Student: The target is Peptidase S24-like, from Pseudonocardiaceae: MKSLGRWPWRRLLVRGPSMVPTLRDRDVVLLRLRGSVRQGDVALVRWAQRPGQLSVKRALRRDGDGWHVEGDNAFGSTDSRELGPAEVLGVIRWRLWPKPGRLR

The starting nanobody, numbered sequentially like the target, is: EVQLVESGGRLVRTGGSLRLSCAASGYTFSFYAMGWFRQAPGKEREVVAAISAAVDVTWYADSVKGRFTISRDNAKNTVYLQMNSLKPEDTAVYYCAREDVGISEFNRPENYAYWGQGTQVTVSS

This is the structural model for those sequences.
Amino acid sequence: MKSLGRWPWRRLLVRGPSMVPTLRDRDVVLLRLRGSVRQGDVALVRWAQRPGQLSVKRALRRDGDGWHVEGDNAFGSTDSRELGPAEVLGVIRWRLWPKPGRLR
Amino acid sequence: EVQLVESGGRLVRTGGSLRLSCAASGYTFSFYAMGWFRQAPGKEREVVAAISAAVDVTWYADSVKGRFTISRDNAKNTVYLQMNSLKPEDTAVYYCAREDVGISEFNRPENYAYWGQGTQVTVSS
């Protein structure tokens, strides 16, 4: 991925309901690329079997070379329960808009 | 209003190269995935290449892998398609498109709601 090595911070528009109530559709968050992931972090992830998809999920535990991740929304998340471990691309700890604050 | 304007399509010979550009305006460019699509006469529109928001993850159709490269320049609000080793089968109208709303699957045509007018690429023997 060219152009990703200089500045590790990106603004990211959250899409969909899978992280409700922690994050809502169209929240703007601060993404840190290649940051250390800890249990309980919200992360930008991908699955190898879905190469045209990126998702925001909560990293619950390591699973092999990746992480078992789940959406916070009990009613609306397709995640590691179905897809297995995910690759973490970056960590999200702050919402910037509409309500600035640290994520829980 | 969202506007997408493609440029760069022309007649080229087999084995040649061509770079398409798509200038975007009317929205926060870096928040959205972008895709290049093509439609040949008598065929359905197909996704050729796509690039994600934020992290620039790319996806390519099998027919173009290794020959085509999608890229974006968020400072210029522009997405590019570099096409190398062109074949007659690449002849088509090429469209730039922006992914729209609620879905992170940026390689699916149904997830694209805003389209350019298209630019013709013709590859001759």

Tutor: All structures and outcomes here are computed predictions, and none has been measured in an experiment.

Student: Does F31M with E105L weaken the interaction between binder and target?

Tutor: Yes, the predicted interaction weakens greatly. In the starting binder, Phe31 in CDR1 rests against target Arg11, Leu13 and Val28, and Glu105 in CDR3 against target Gln53. The candidate cannot be placed reliably, so its contacts are unknown and neither edit can be singled out.

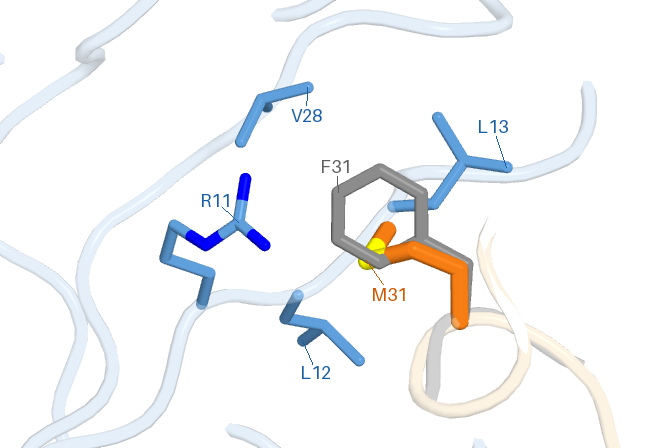
F31M is overlaid on the earlier pose, with the old side chain gray, the new one orange, and target Arg11, Leu13 and Val28 blue. These views use one predicted model apiece and draw its polar contacts as dashes; only those that persist from model to model count as bonds in the text.

Student: Is the candidate with S30D and F31L a weaker or stronger partner?

Tutor: Stronger, the prediction suggests, so it becomes the parent sequence. Binder Ser30 only grazes target Arg11, whereas the negative Asp30 forms a salt bridge with it. Binder Leu31 keeps the Arg11 contact but gives up target Leu13 and Val28. The charge pair plausibly outweighs the lost packing, though the edits come together.

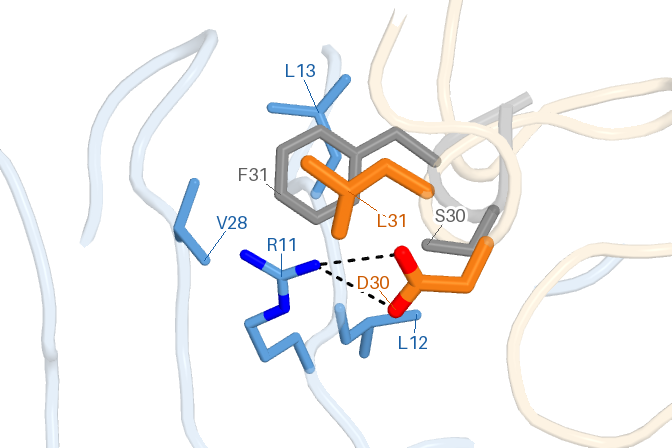
S30D and F31L appear with target Arg11, Leu12, Leu13 and Val28.

Student: After S52Y and S104R, does binding go down?

Tutor: Yes, predicted binding falls sharply. In the binder's CDR2, Tyr52 reaches target Leu12 and Leu54, where serine makes little contact. Binder Arg104, however, loses serine's backbone hydrogen bond with target Leu54 and lies against target Arg15. That loss and the neighboring positive charges may outweigh new hydrogen bonds elsewhere in CDR3.

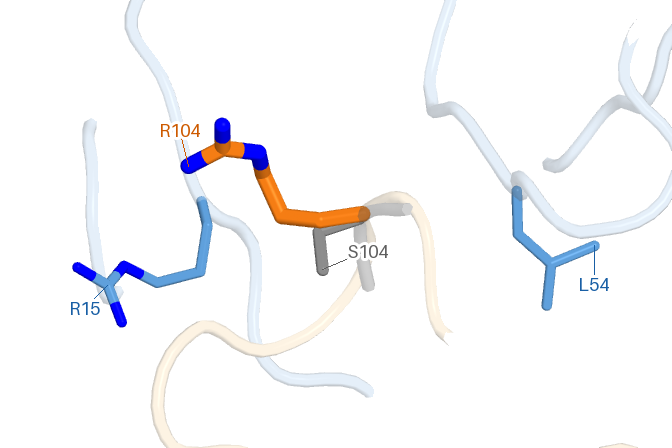
S104R appears with target Arg15 and Leu54.

Student: Consider D30Y with E105Q. Does it raise, lower or preserve binding?

Tutor: It lowers predicted binding. Binder Tyr30 touches and hydrogen-bonds to target Arg11, and binder Gln105 adds a hydrogen bond to target Gln53. These neutral contacts seem a poor exchange for the salt bridge.

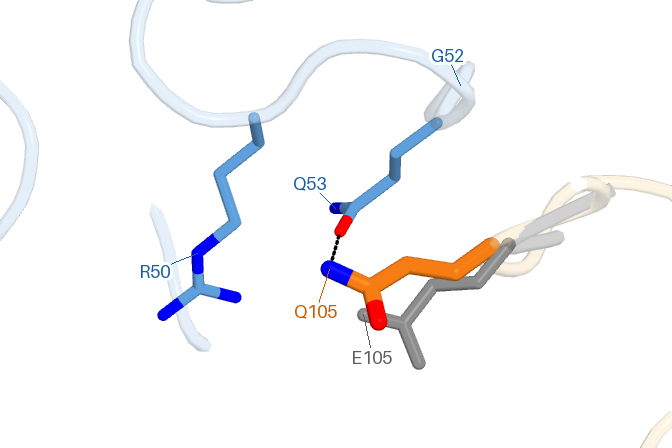
E105Q appears with target Arg50, Gly52 and Gln53.

Student: Do D56Q and F106H weaken the interaction?

Tutor: Yes, severely in the prediction, and no dependable pose emerges. In the parent sequence, Asp56 just brushes target Leu4, while Phe106 lies against target Gly52 and Gln53 and shares a backbone hydrogen bond with Gly52. The smaller, more polar histidine may fit there poorly, but either edit could be responsible.

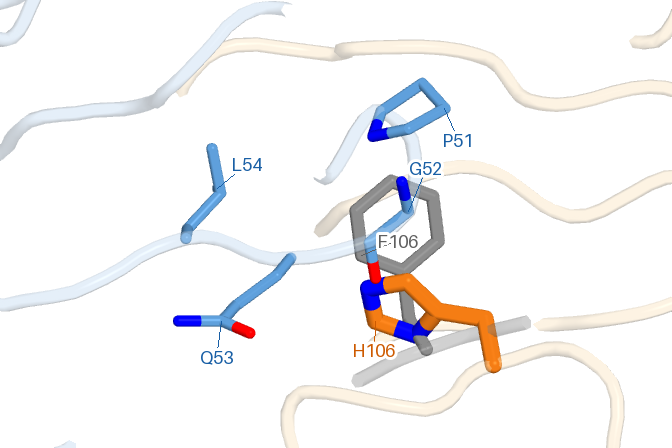
F106H is overlaid on the earlier pose beside target Pro51 through Leu54.

Student: Is D56L alone a weaker or stronger partner?

Tutor: Much weaker, as modelled. Binder Leu56 finds no lasting target contact, and binder Phe106 shifts from target Gln53 to Leu54. Since the aspartate itself hardly meets the target, the contacts do not explain so large a drop.

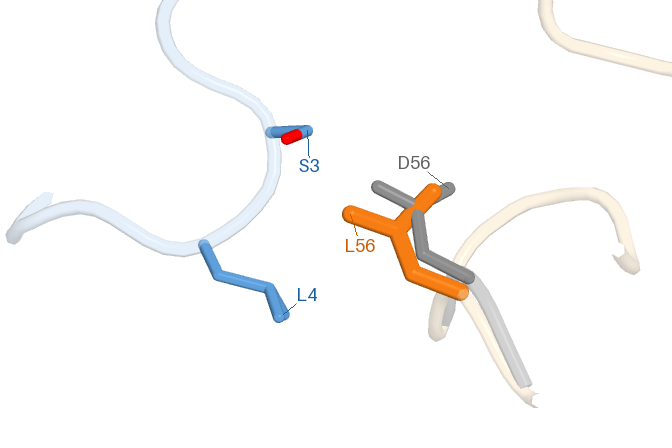
D56L appears with target Ser3 and Leu4.

Student: With E99D and E105W, does binding drop?

Tutor: No, predicted binding rises, and both edits join the parent sequence. Binder position 99 has no stable contact on either side of this comparison. Binder Trp105 only skims target Gly52 and Gln53, whereas glutamate rests on Gln53, so the contacts leave the gain unexplained.

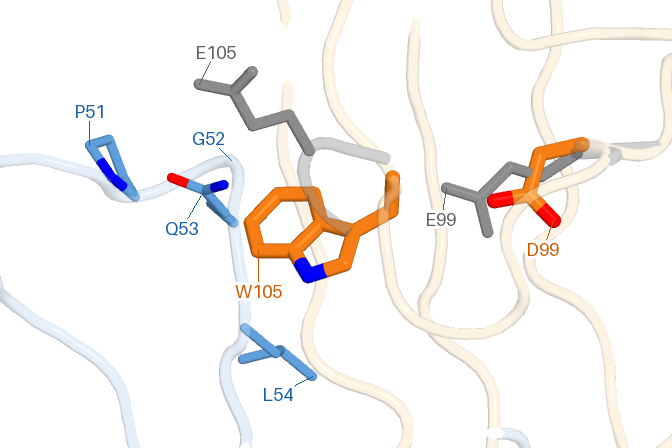
E105W and E99D appear with target Pro51 through Leu54, the old binder overlaid on the new pose.

Student: Consider D30G with V101I. Is binding raised, lowered or preserved?

Tutor: Lowered, by prediction. Binder residue 101 leans on target Arg15 as either valine or isoleucine. Binder Gly30 has no side chain to pair with target Arg11, which makes the missing salt bridge the likelier cause.

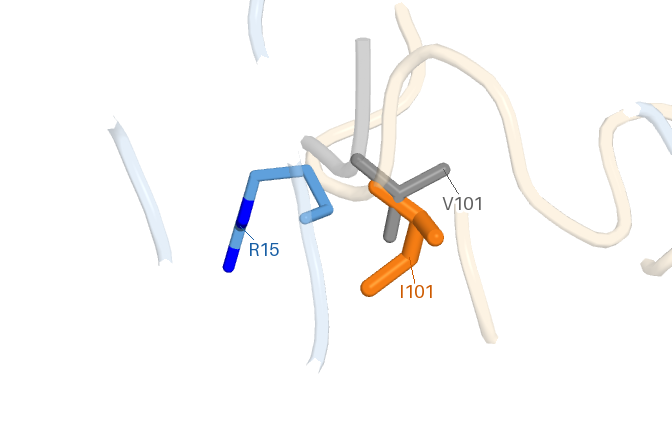
V101I appears with target Arg15.

Student: Does S104G weaken the interaction?

Tutor: No, the modelled interaction tightens, and the edit is kept. In the current parent sequence, Ser104 merely brushes target Gly52. Glycine restores the backbone hydrogen bond with target Leu54 seen in earlier designs. With no side chain, it probably lets CDR3 bend into that pairing more easily.

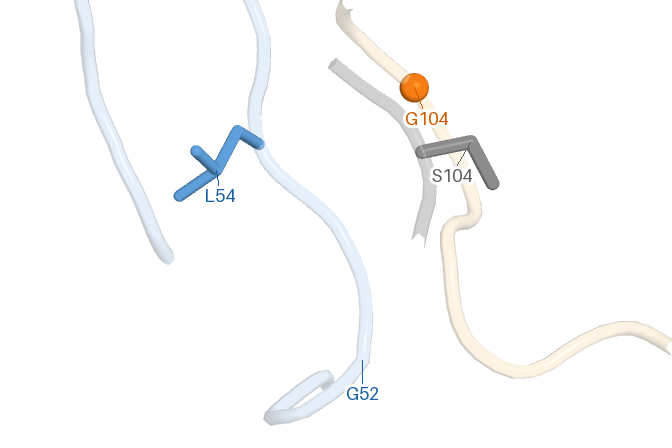
S104G appears with target Gly52 and Leu54.

Student: Is the candidate with V57D and W105S a weaker or stronger partner?

Tutor: Weaker, it appears from the prediction. Binder Asp57 gains a salt bridge with target Arg46, which valine scarcely reaches, and binder Ser105 hydrogen-bonds to target Gln53. But in the parent sequence Trp105 now lies across target Arg50, Gly52 and Gln53. Losing that broad ring may cost more than the polar contacts return.

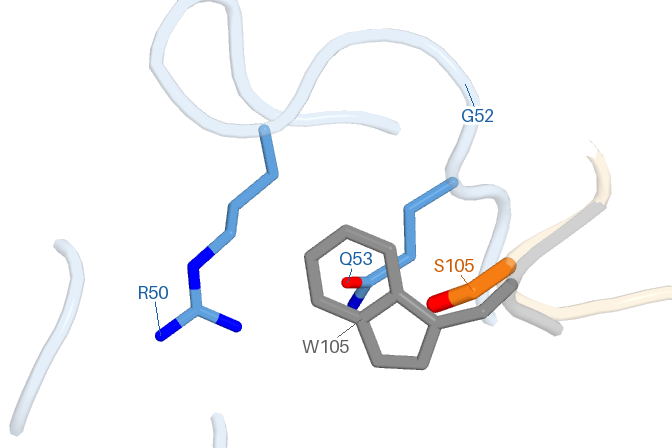
W105S appears with target Arg50, Gly52 and Gln53.

Student: After G104L, does binding go down?

Tutor: Yes, computed binding goes down. Binder Leu104 meets target Arg15, and the backbone bond with target Leu54 passes to binder Ile103. Binder Val101, Trp105 and Phe106 each lose some packing, suggesting that the added bulk displaces the loop.

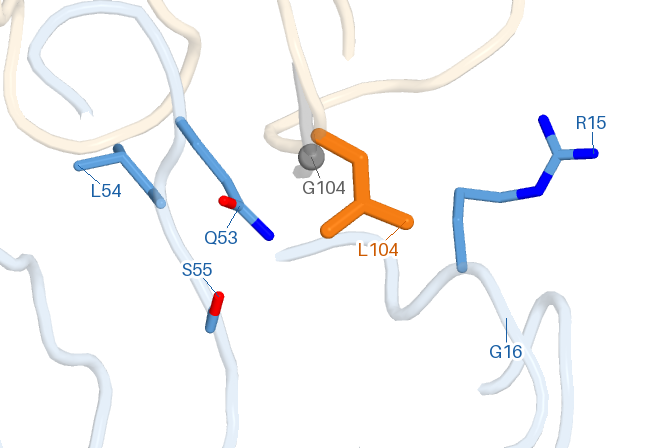
G104L appears with target Arg15, Gln53 and Leu54.

Student: Consider A54Q with N107S. Does it raise, lower or preserve binding?

Tutor: It lowers expected binding. Binder Ala54 has a backbone hydrogen bond to target Arg10; glutamine trades it for packing on target Arg10 and Arg11 and a bond to Arg11's backbone. Binder Ser107 keeps asparagine's contact with target Gly52 and adds hydrogen bonds. The lost Arg10 bond may matter, but the contacts give no clear answer.

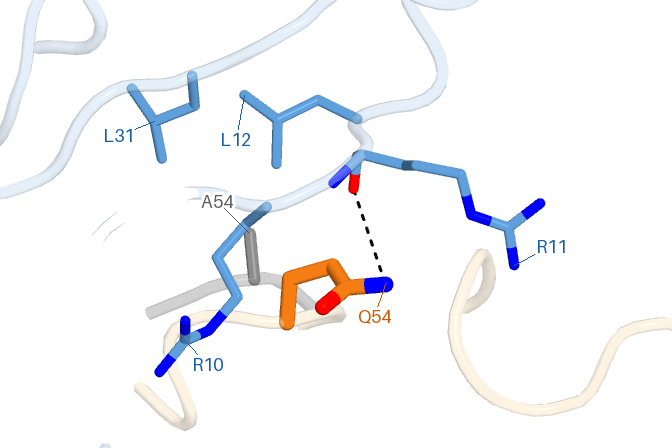
A54Q appears with target Arg10, Arg11, Leu12 and Leu31.

Student: Do D30S and W105D weaken the interaction?

Tutor: Yes, the predicted loss is large. Binder Ser30 hardly reaches target Arg11, and binder Asp105 offers only a hydrogen bond to target Gln53. Removing both the salt bridge and the tryptophan's packing probably compounds the damage.

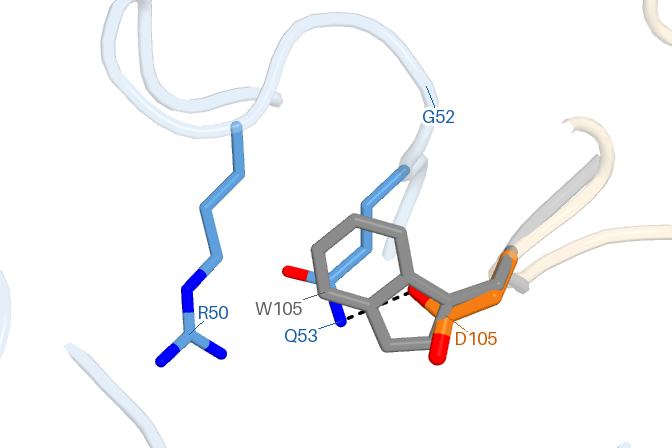
W105D appears with target Arg50, Gly52 and Gln53.

Student: Do I103Y and G104A make a weaker or stronger partner?

Tutor: Weaker, as computed. Binder Ile103 nestles among target Leu12, Leu44, Leu54 and Ser55. Tyrosine spreads further, leaves Leu44, bonds to the backbone of target Arg15 and takes over the Leu54 backbone bond that binder Ala104 loses. Neighboring binder residues shed the same packing as with G104L, so replacing glycine may again be the problem.

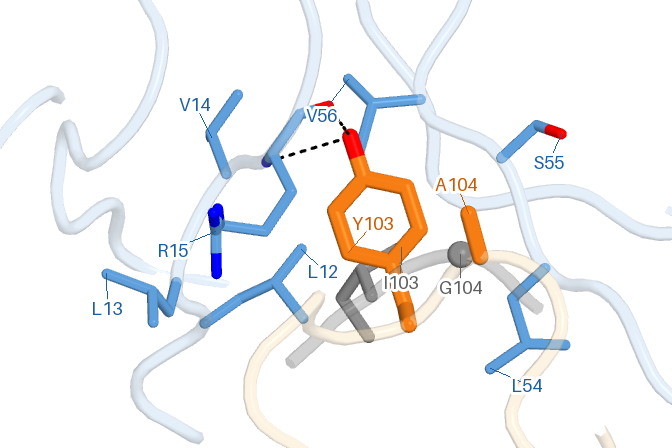
I103Y and G104A appear with target Leu12 through Arg15 and Leu54 through Val56.

Student: Following A53D and D100W, does binding fall?

Tutor: Yes, predicted binding falls steeply. Binder Asp100 has a backbone hydrogen bond to target Arg15, while tryptophan only grazes target Arg15 and Arg26. Binder residue 53 goes from brushing target Leu54 to bringing a charge near target Leu12 and Leu13. Either the lost bond or the charge beside hydrophobic residues could hurt.

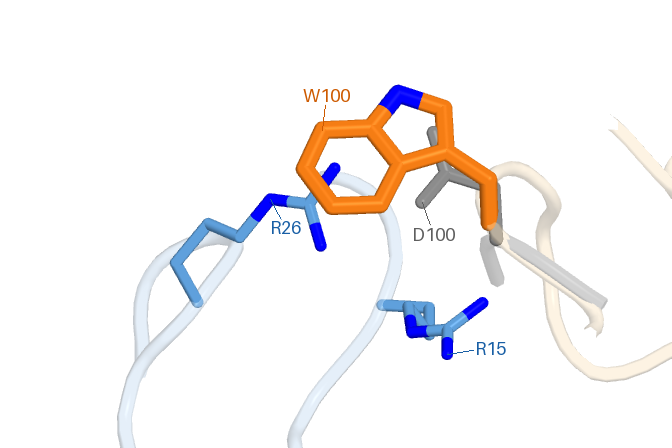
D100W appears with target Arg15 and Arg26.

Student: Consider P109R. Does it raise, lower or preserve binding?

Tutor: It roughly preserves predicted binding. Neither proline nor arginine at this CDR3 position holds a target contact, which may explain the tolerance. The parent sequence keeps proline.

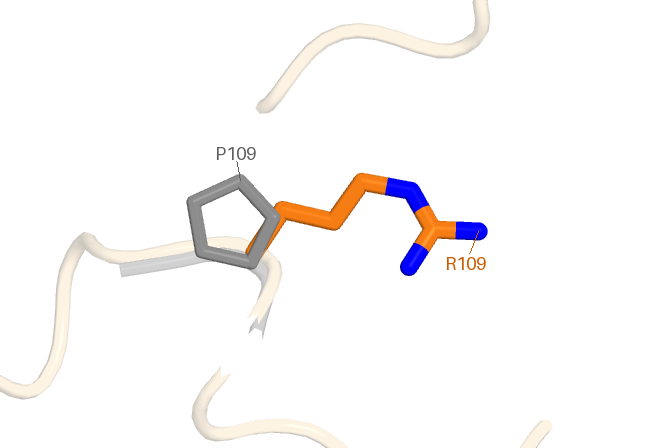
P109R appears with no target residue close enough to draw.

Student: Do A54E and F106L weaken the interaction?

Tutor: Yes, the modelled interaction is far weaker. Binder Glu54 loses the bond to target Arg10 and finds no steady partner, despite the nearby arginines. Binder Leu106 keeps its backbone bond with target Gly52 but lacks the ring's packing on Gly52 and Gln53, and binder Asn107 loses its packing too. Both edits may contribute.

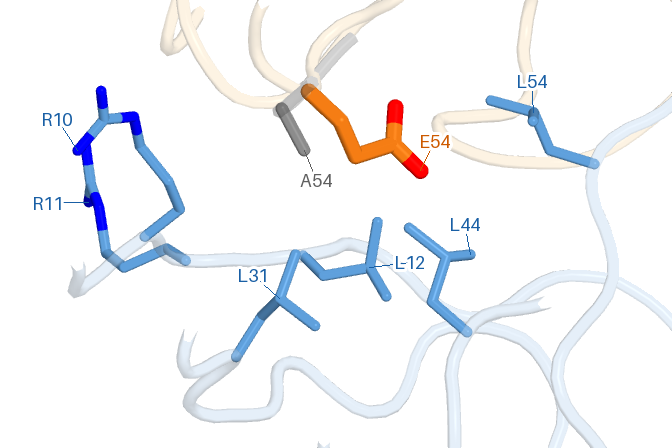
A54E appears with target Arg10, Arg11 and nearby leucines.

Student: Which design is best overall?

Tutor: The one carrying S30D, F31L, E99D, S104G and E105W. It has a confidently modelled interface and is predicted to bind far better than the start: EVQLVESGGRLVRTGGSLRLSCAASGYTFDLYAMGWFRQAPGKEREVVAAISAAVDVTWYADSVKGRFTISRDNAKNTVYLQMNSLKPEDTAVYYCARDDVGIGWFNRPENYAYWGQGTQVTVSS

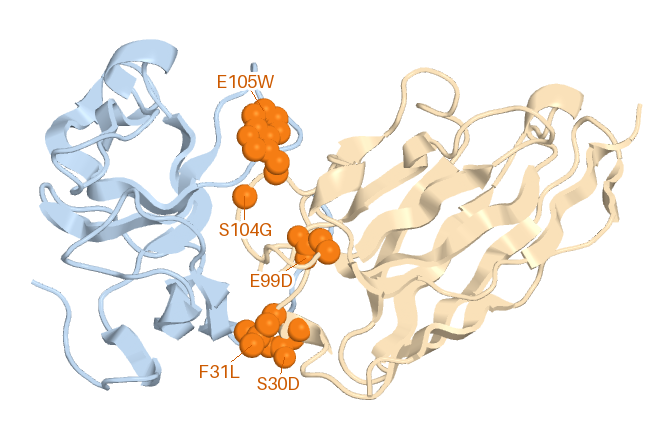
The final complex shows the target in pale blue and the binder in pale orange, with side chains that differ from the start as orange spheres.

Student: What does this target want from a binder?

Tutor: The predictions favor a CDR3 that pairs backbone to backbone with the target's loop, through binder Gly104 to target Leu54 and binder Phe106 to target Gly52. Around those bonds, they favor aromatic rings at binder positions 105 and 106, and retain hydrophobic Ile103 among the target's leucines and Asp100 and Val101 beside target Arg15. Elsewhere in the binder, they favor a negative Asp30 facing target Arg11, a small Ala54 by target Arg10, and Asp56, whose importance its contact with target Leu4 does not readily explain.

They disfavor bulk at binder position 104 and leucine at 56. Less certainly, because the evidence comes from paired edits, they disfavor removing the charge at 30, enlarging 54 or shrinking the side chains at 105 and 106. Extra hydrogen bonds or salt bridges often fail to improve predicted binding when they come at the expense of existing contacts.